Biochemist: The target is a carboxymuconolactone decarboxylase-like domain-containing protein from Pseudomonadota, or possibly one domain of it: MSRLSALPIDALPDDLKAIMMAGEDIMGFTPNDGLIMARSPEMLKAFLGLVQSIYQPSALDNDLKKLLGLMTSSASGCQYCQAHTQYGALKHGITEQKIAAIWEYQTSDLFSPAEREALDVARNAALVPNAVTDAQIERLKSHFSEVQIVEIVGVISLFGFLNRWNATFKTDIEAAPAMASKKFTSAT

The starting design is a 65-residue minibinder: RRRFDPSQLESLREAKRLAKERFGDNDSAIEKFMLMVKAYLRHNGDISDEQIERFIESFVEIFMR

Predicted complex (target, then binder):
Amino acid sequence: MSRLSALPIDALPDDLKAIMMAGEDIMGFTPNDGLIMARSPEMLKAFLGLVQSIYQPSALDNDLKKLLGLMTSSASGCQYCQAHTQYGALKHGITEQKIAAIWEYQTSDLFSPAEREALDVARNAALVPNAVTDAQIERLKSHFSEVQIVEIVGVISLFGFLNRWNATFKTDIEAAPAMASKKFTSAT
Amino acid sequence: RRRFDPSQLESLREAKRLAKERFGDNDSAIEKFMLMVKAYLRHNGDISDEQIERFIESFVEIFMR
Repeated sequence: MSRLSALPIDALPDDLKAIMMAGEDIMGFTPNDGLIMARSPEMLKAFLGLVQSIYQPSALDNDLKKLLGLMTSSASGCQYCQAHTQYGALKHGITEQKIAAIWEYQTSDLFSPAEREALDVARNAALVPNAVTDAQIERLKSHFSEVQIVEIVGVISLFGFLNRWNATFKTDIEAAPAMASKKFTSAT
Repeated sequence: RRRFDPSQLESLREAKRLAKERFGDNDSAIEKFMLMVKAYLRHNGDISDEQIERFIESFVEIFMR
């Protein structure tokens, strides 16, 4: 049970209501974490701008962005964000096999060497204290440009925010991500 | 696509006109903005010119900065 309720969409300021409804047409649901955040309209607008900046087409491959969110959320133990990143990865076209294998990234042939290094950074970055090493960053430089490394850490940090947010509120998982997460029950 | 009634179609025409004034030749931004307006109309039934102007400002703030 969520510690703070998602606002009903009709309670939102008109401009945010319109944005969230357009998002619902695309995603198939309105995300509960946004409906909690909408109590602070300016925070929600700034946050949506950050999300847009990270997920627009860029130097970093969008498949990898989805996998980084999944690994960060899995390593942190955020149930809401894990369900959402599983759903988002599926909807993006990442195979069920690859999503199910996320914890086997170091050994599974489904992941490239570049993906393995980025996912390993995501795993270590989710630890408290942060466990990313100098050697890991040097290995990233062998696969990625500096711009791409900034984007990798940007995705990881976005989910650091969301993992903390949703674990703190115990945000209720919407039906579509909840159904998607059932496919990956062994990923506990 | 859901059909819009004549009043809603007039609002859509005005929203598109204002979006073209603000966004110029940026067809992608105009298209995305019009999805926002259409979603609002389907849910709420109508939209005022004042709301259209606020929606343009919020769209710029979120998606074009």

Where do they meet?

Structural biologist: On a helical surface of the target. Ala18, Ile19, Met21, Ala22 and Leu48 offer nonpolar contacts, alongside the acidic Asp10, Asp14 and Asp15 and the polar Gln52. The binder lays its second and third helices against this site. Every structure and effect on binding here is a presumably reasonable computed guess, not a measurement.

Biochemist: Call the best design so far the template, with each variant made from it. What does S58A do?

Structural biologist: Computed binding goes down. Binder Ser58, on helix 3, hydrogen-bonds to target Asp15. Alanine lacks the hydroxyl, which may explain the loss, though the variant cannot be placed reliably on the target.

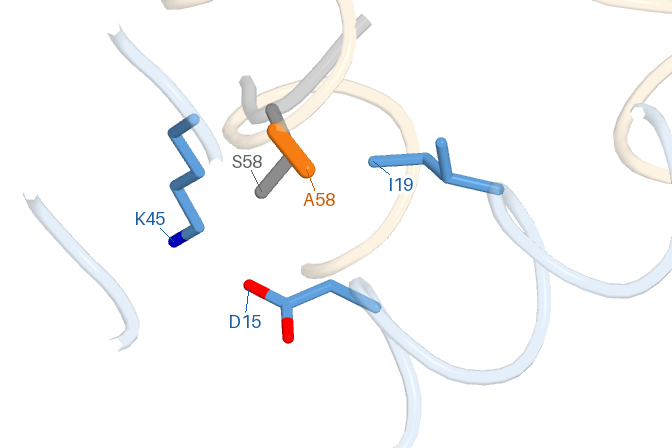
S58A beside target Asp15, Ile19 and Lys45, with the old side chain gray, the new one orange and target residues blue. Dashes in these pictures mark polar contacts in a single prediction; the discussion ignores those that don't recur across predictions.

Biochemist: And F63R, further along that helix?

Structural biologist: It sends computed binding sharply down. Binder Phe63 rests against target Gln52, while the arginine variant has no dependable pose. A flexible, charged side chain probably substitutes poorly for a flat, nonpolar ring.

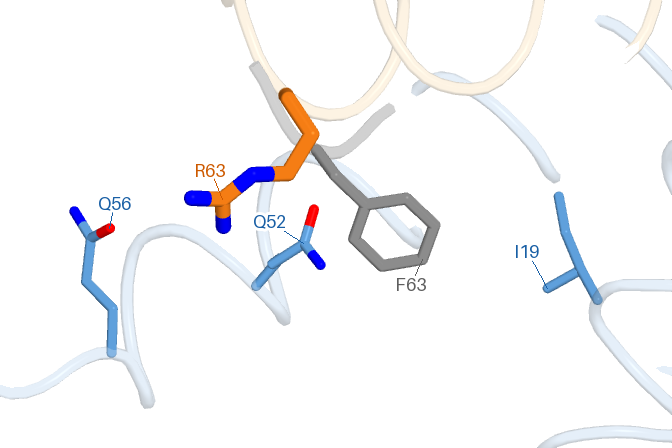
F63R with target Ile19, Gln52 and Gln56.

Biochemist: What about L35W together with R54V?

Structural biologist: With that pair, computed binding goes down. Binder Leu35, on helix 2, only grazes target Ala22, while Arg54, on helix 3, forms a salt bridge with target Asp14. Losing the charge or adding tryptophan's bulk could each hurt, but the new arrangement is uncertain and the edits cannot be separated.

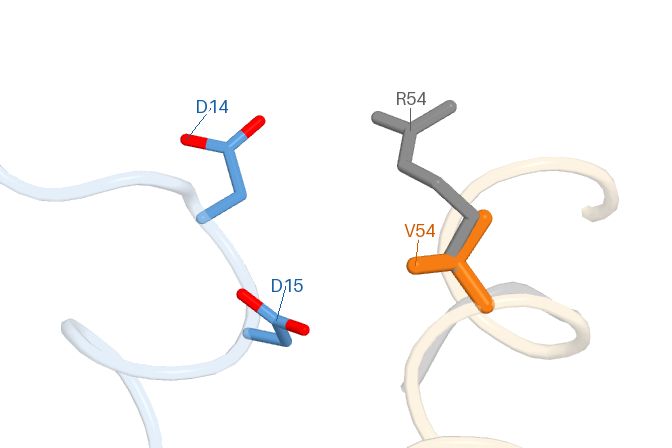
R54V with target Asp14 and Asp15.

Biochemist: How does F55L fare?

Structural biologist: Computed binding goes down a long way. Binder Phe55, on helix 3, lies across target Asp14, Asp15 and Ala18. Leucine is also hydrophobic but may be too small to cover that stretch. No trustworthy pose shows where it settles.

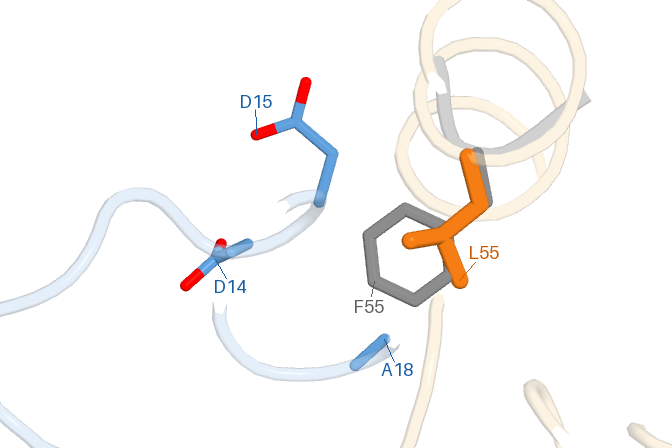
F55L laid onto the template's pose, with target Asp14, Asp15 and Ala18.

Biochemist: What happens with F63D?

Structural biologist: Again computed binding goes down steeply. The ring that meets target Gln52 is gone, and the binder's placement becomes unclear. Since both charges fare badly, the position seems to prefer a nonpolar side chain.

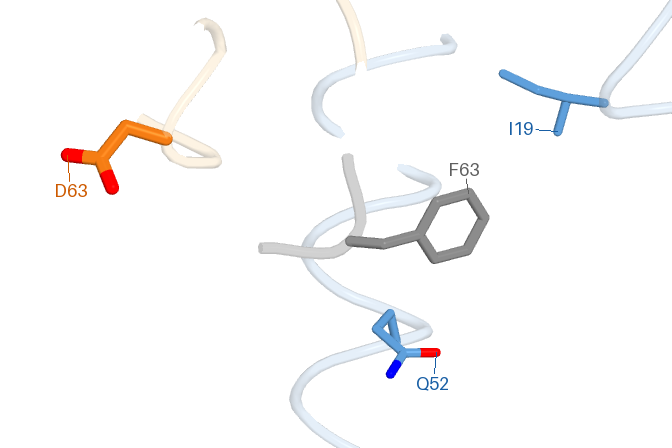
F63D overlaid on the template's pose, with target Ile19 and Gln52.

Biochemist: And F23L with N44E?

Structural biologist: Computed binding goes up substantially, and this variant becomes the template. Binder position 23, on helix 1, makes no consistent target contact with either side chain. On helix 2, Asn44 skims target Lys17 and Met21, whereas Glu44 forms a salt bridge with that lysine, despite lying near the like charge of target Asp10. Binder Phe63 also gains contact with target Ile19. The bridge may help, or Leu23 may adjust the binder's own packing, so neither edit gets sole credit.

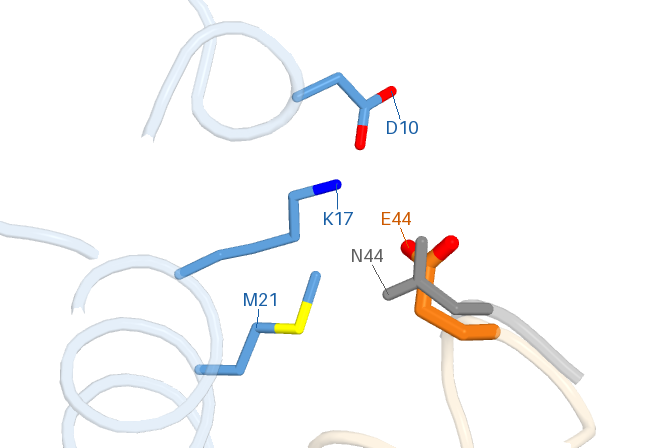
N44E with target Asp10, Lys17 and Met21.

Biochemist: What does K32M do on that template?

Structural biologist: It takes computed binding up, so Met32 is carried forward. Both lysine and methionine at this helix 2 position only brush target Gln52, so the contacts don't explain the gain.

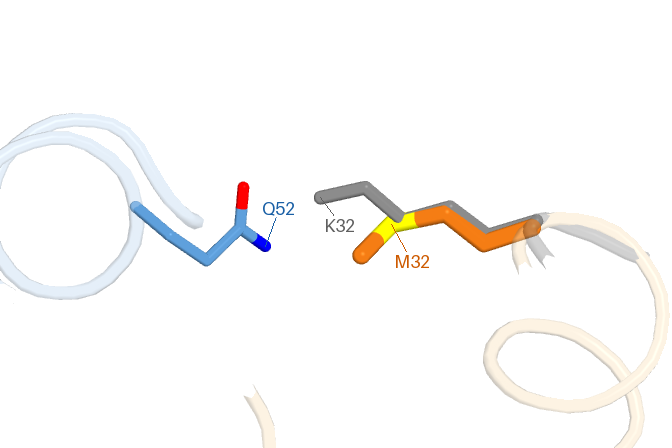
K32M with target Gln52.

Biochemist: How about H43V plus I62S?

Structural biologist: Together they drive computed binding far down. Binder His43, on helix 2, leans on target Met21, and Ile62, on helix 3, nestles against target Lys45 and Leu48. Both replacements are smaller, and serine is polar, so lost packing is plausible. The variant has no reliable pose, and either edit could be responsible.

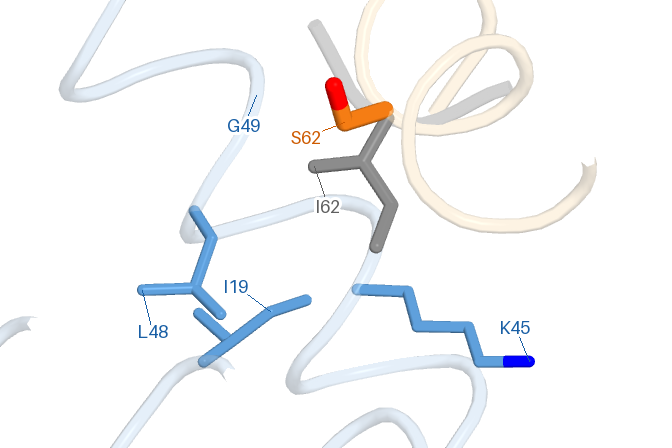
I62S superimposed on the template's pose, with target Ile19, Lys45, Leu48 and Gly49.

Biochemist: And F55T?

Structural biologist: Computed binding goes down heavily. Threonine probably cannot span target Asp14, Asp15 and Ala18 as the ring does, although its own contacts are unresolved. As with leucine, a smaller side chain is a poor substitute.

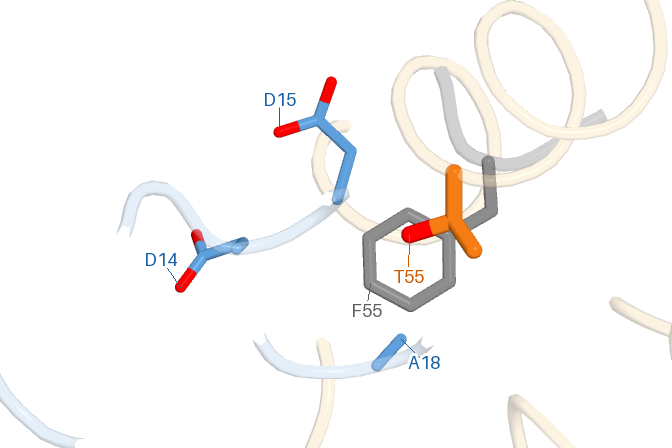
F55T with target Asp14, Asp15 and Ala18.

Biochemist: What comes of A39V, on helix 2?

Structural biologist: Here computed binding goes down. Binder Ala39 fits against target Met21 and Ala22, and valine keeps both while reaching target Asp25. But binder Arg42 loses its salt bridge to that aspartate, and binder Met36 and Phe63 lose contact with target Asp15 and Ile19, respectively. The branched side chain may wedge the surfaces apart.

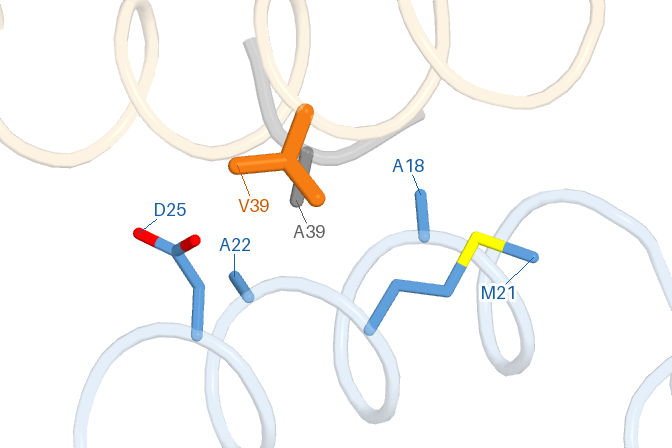
A39V with target Ala18, Met21, Ala22 and Asp25.

Biochemist: What about M32R?

Structural biologist: That brings computed binding down sharply. Binder Met32 makes only glancing contact with target Gln52, and the arginine variant finds no convincing placement. Methionine outperforms both lysine and arginine, which suggests positive charge is unwelcome here.

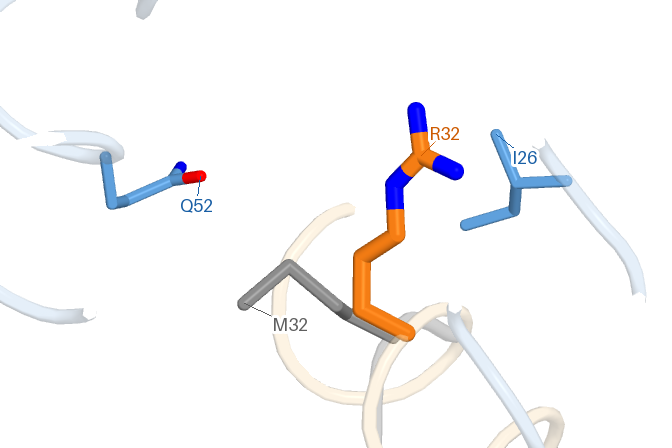
M32R laid onto the template's pose, with target Ile26 and Gln52.

Biochemist: And I62F?

Structural biologist: Computed binding goes down by a wide margin. The space binder Ile62 occupies against target Lys45 and Leu48 may not accept a larger, rigid ring, but without a dependable pose, crowding is only an inference.

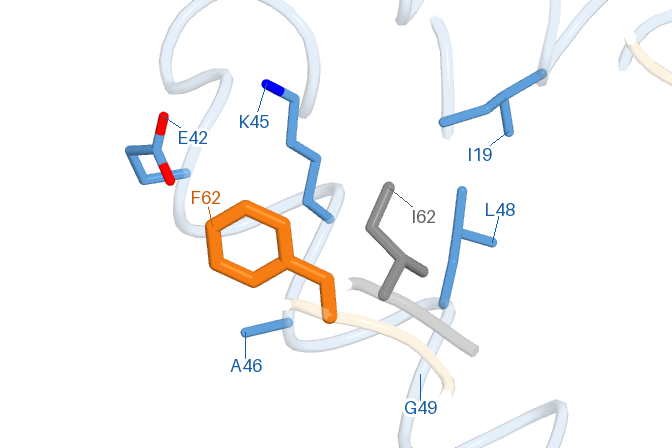
I62F with target Ile19, Glu42, Lys45, Ala46, Leu48 and Gly49.

Biochemist: How does R1H combined with F55L turn out?

Structural biologist: Computed binding goes far down. Binder position 1, in a loop, has no lasting target contact before or after. Leu55 keeps target Asp15 and Ala18 but misses Asp14, and binder Met36 loses target Asp15. F55L is the likelier cause, given its effect alone on the starting design.

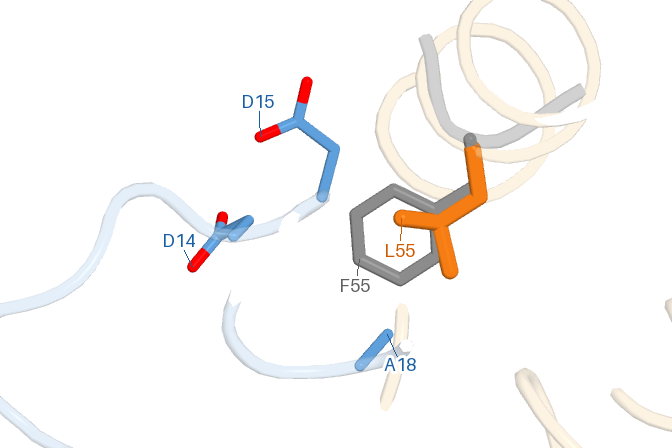
F55L, from the variant with R1H, beside target Asp14, Asp15 and Ala18.

Biochemist: What does M36I do?

Structural biologist: Computed binding goes up, making this the template. Binder Met36, on helix 2, touches target Asp15, Ala18 and Ile19. Isoleucine exchanges the aspartate for target Ala22, and binder Met32 now settles against target Gln52. A compact hydrophobic side chain with wholly nonpolar partners plausibly fits better.

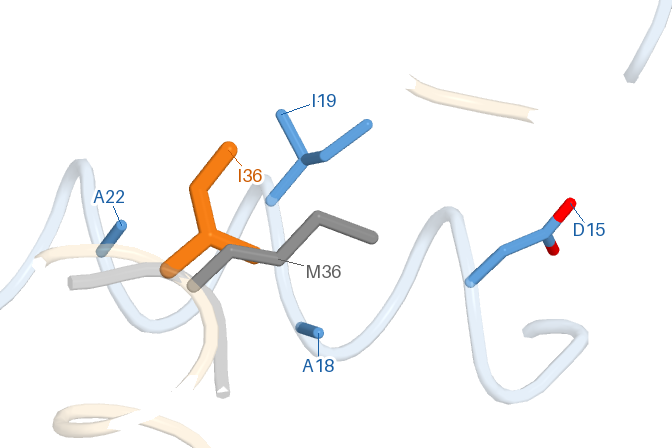
M36I with target Asp15, Ala18, Ile19 and Ala22.

Biochemist: And H43R with F55L?

Structural biologist: The pair pulls computed binding down markedly. Binder Arg43 retains histidine's contact with target Met21, but Leu55 again misses target Asp14, and binder Arg54 loses its salt bridge to that aspartate. This fits the other F55L variants, leaving the effect of H43R alone unknown.

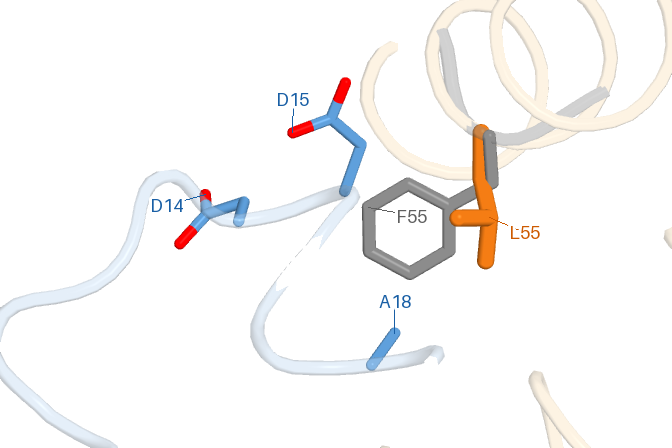
F55L, from the variant with H43R, beside target Asp14, Asp15 and Ala18.

Biochemist: Which design comes out best overall?

Structural biologist: The one carrying F23L, K32M, M36I and N44E. Its computed binding is far above the start, and its interface is confidently predicted: RRRFDPSQLESLREAKRLAKERLGDNDSAIEMFMLIVKAYLRHEGDISDEQIERFIESFVEIFMR

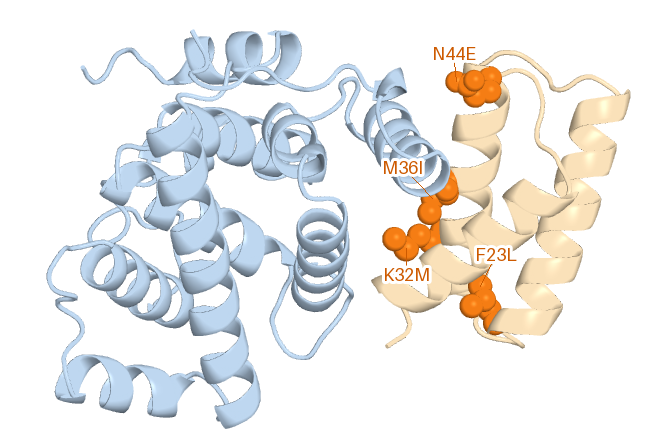
The whole final complex, with the target pale blue, the binder pale orange and side chains that differ from the start as orange spheres.

Biochemist: So what does this target want from a binder?

Structural biologist: The predictions favor closely fitted nonpolar side chains on two helices. On binder helix 2, that means Ile36 against target Ala18, Ile19 and Ala22, a small Ala39 against target Met21 and Ala22, and an uncharged Met32 by target Gln52. On helix 3, it means the ring of Phe55 across target Asp14, Asp15 and Ala18, aliphatic Ile62 against target Lys45 and Leu48, and Phe63 against target Ile19, Leu48 and Gln52.

They also favor polar partners for the target's aspartates: binder Gln51 and Arg54 for Asp14, Ser58 for Asp15, and Arg42 for Asp25. Binder Leu23 and Glu44 are favored as a pair, though the bridge to target Lys17 is absent from the final model.

In the binder, the predictions argue against shrinking Phe55, enlarging Ala39 or Ile62, removing the Ser58 hydroxyl, and placing either charge at position 63 or a positive one at position 32.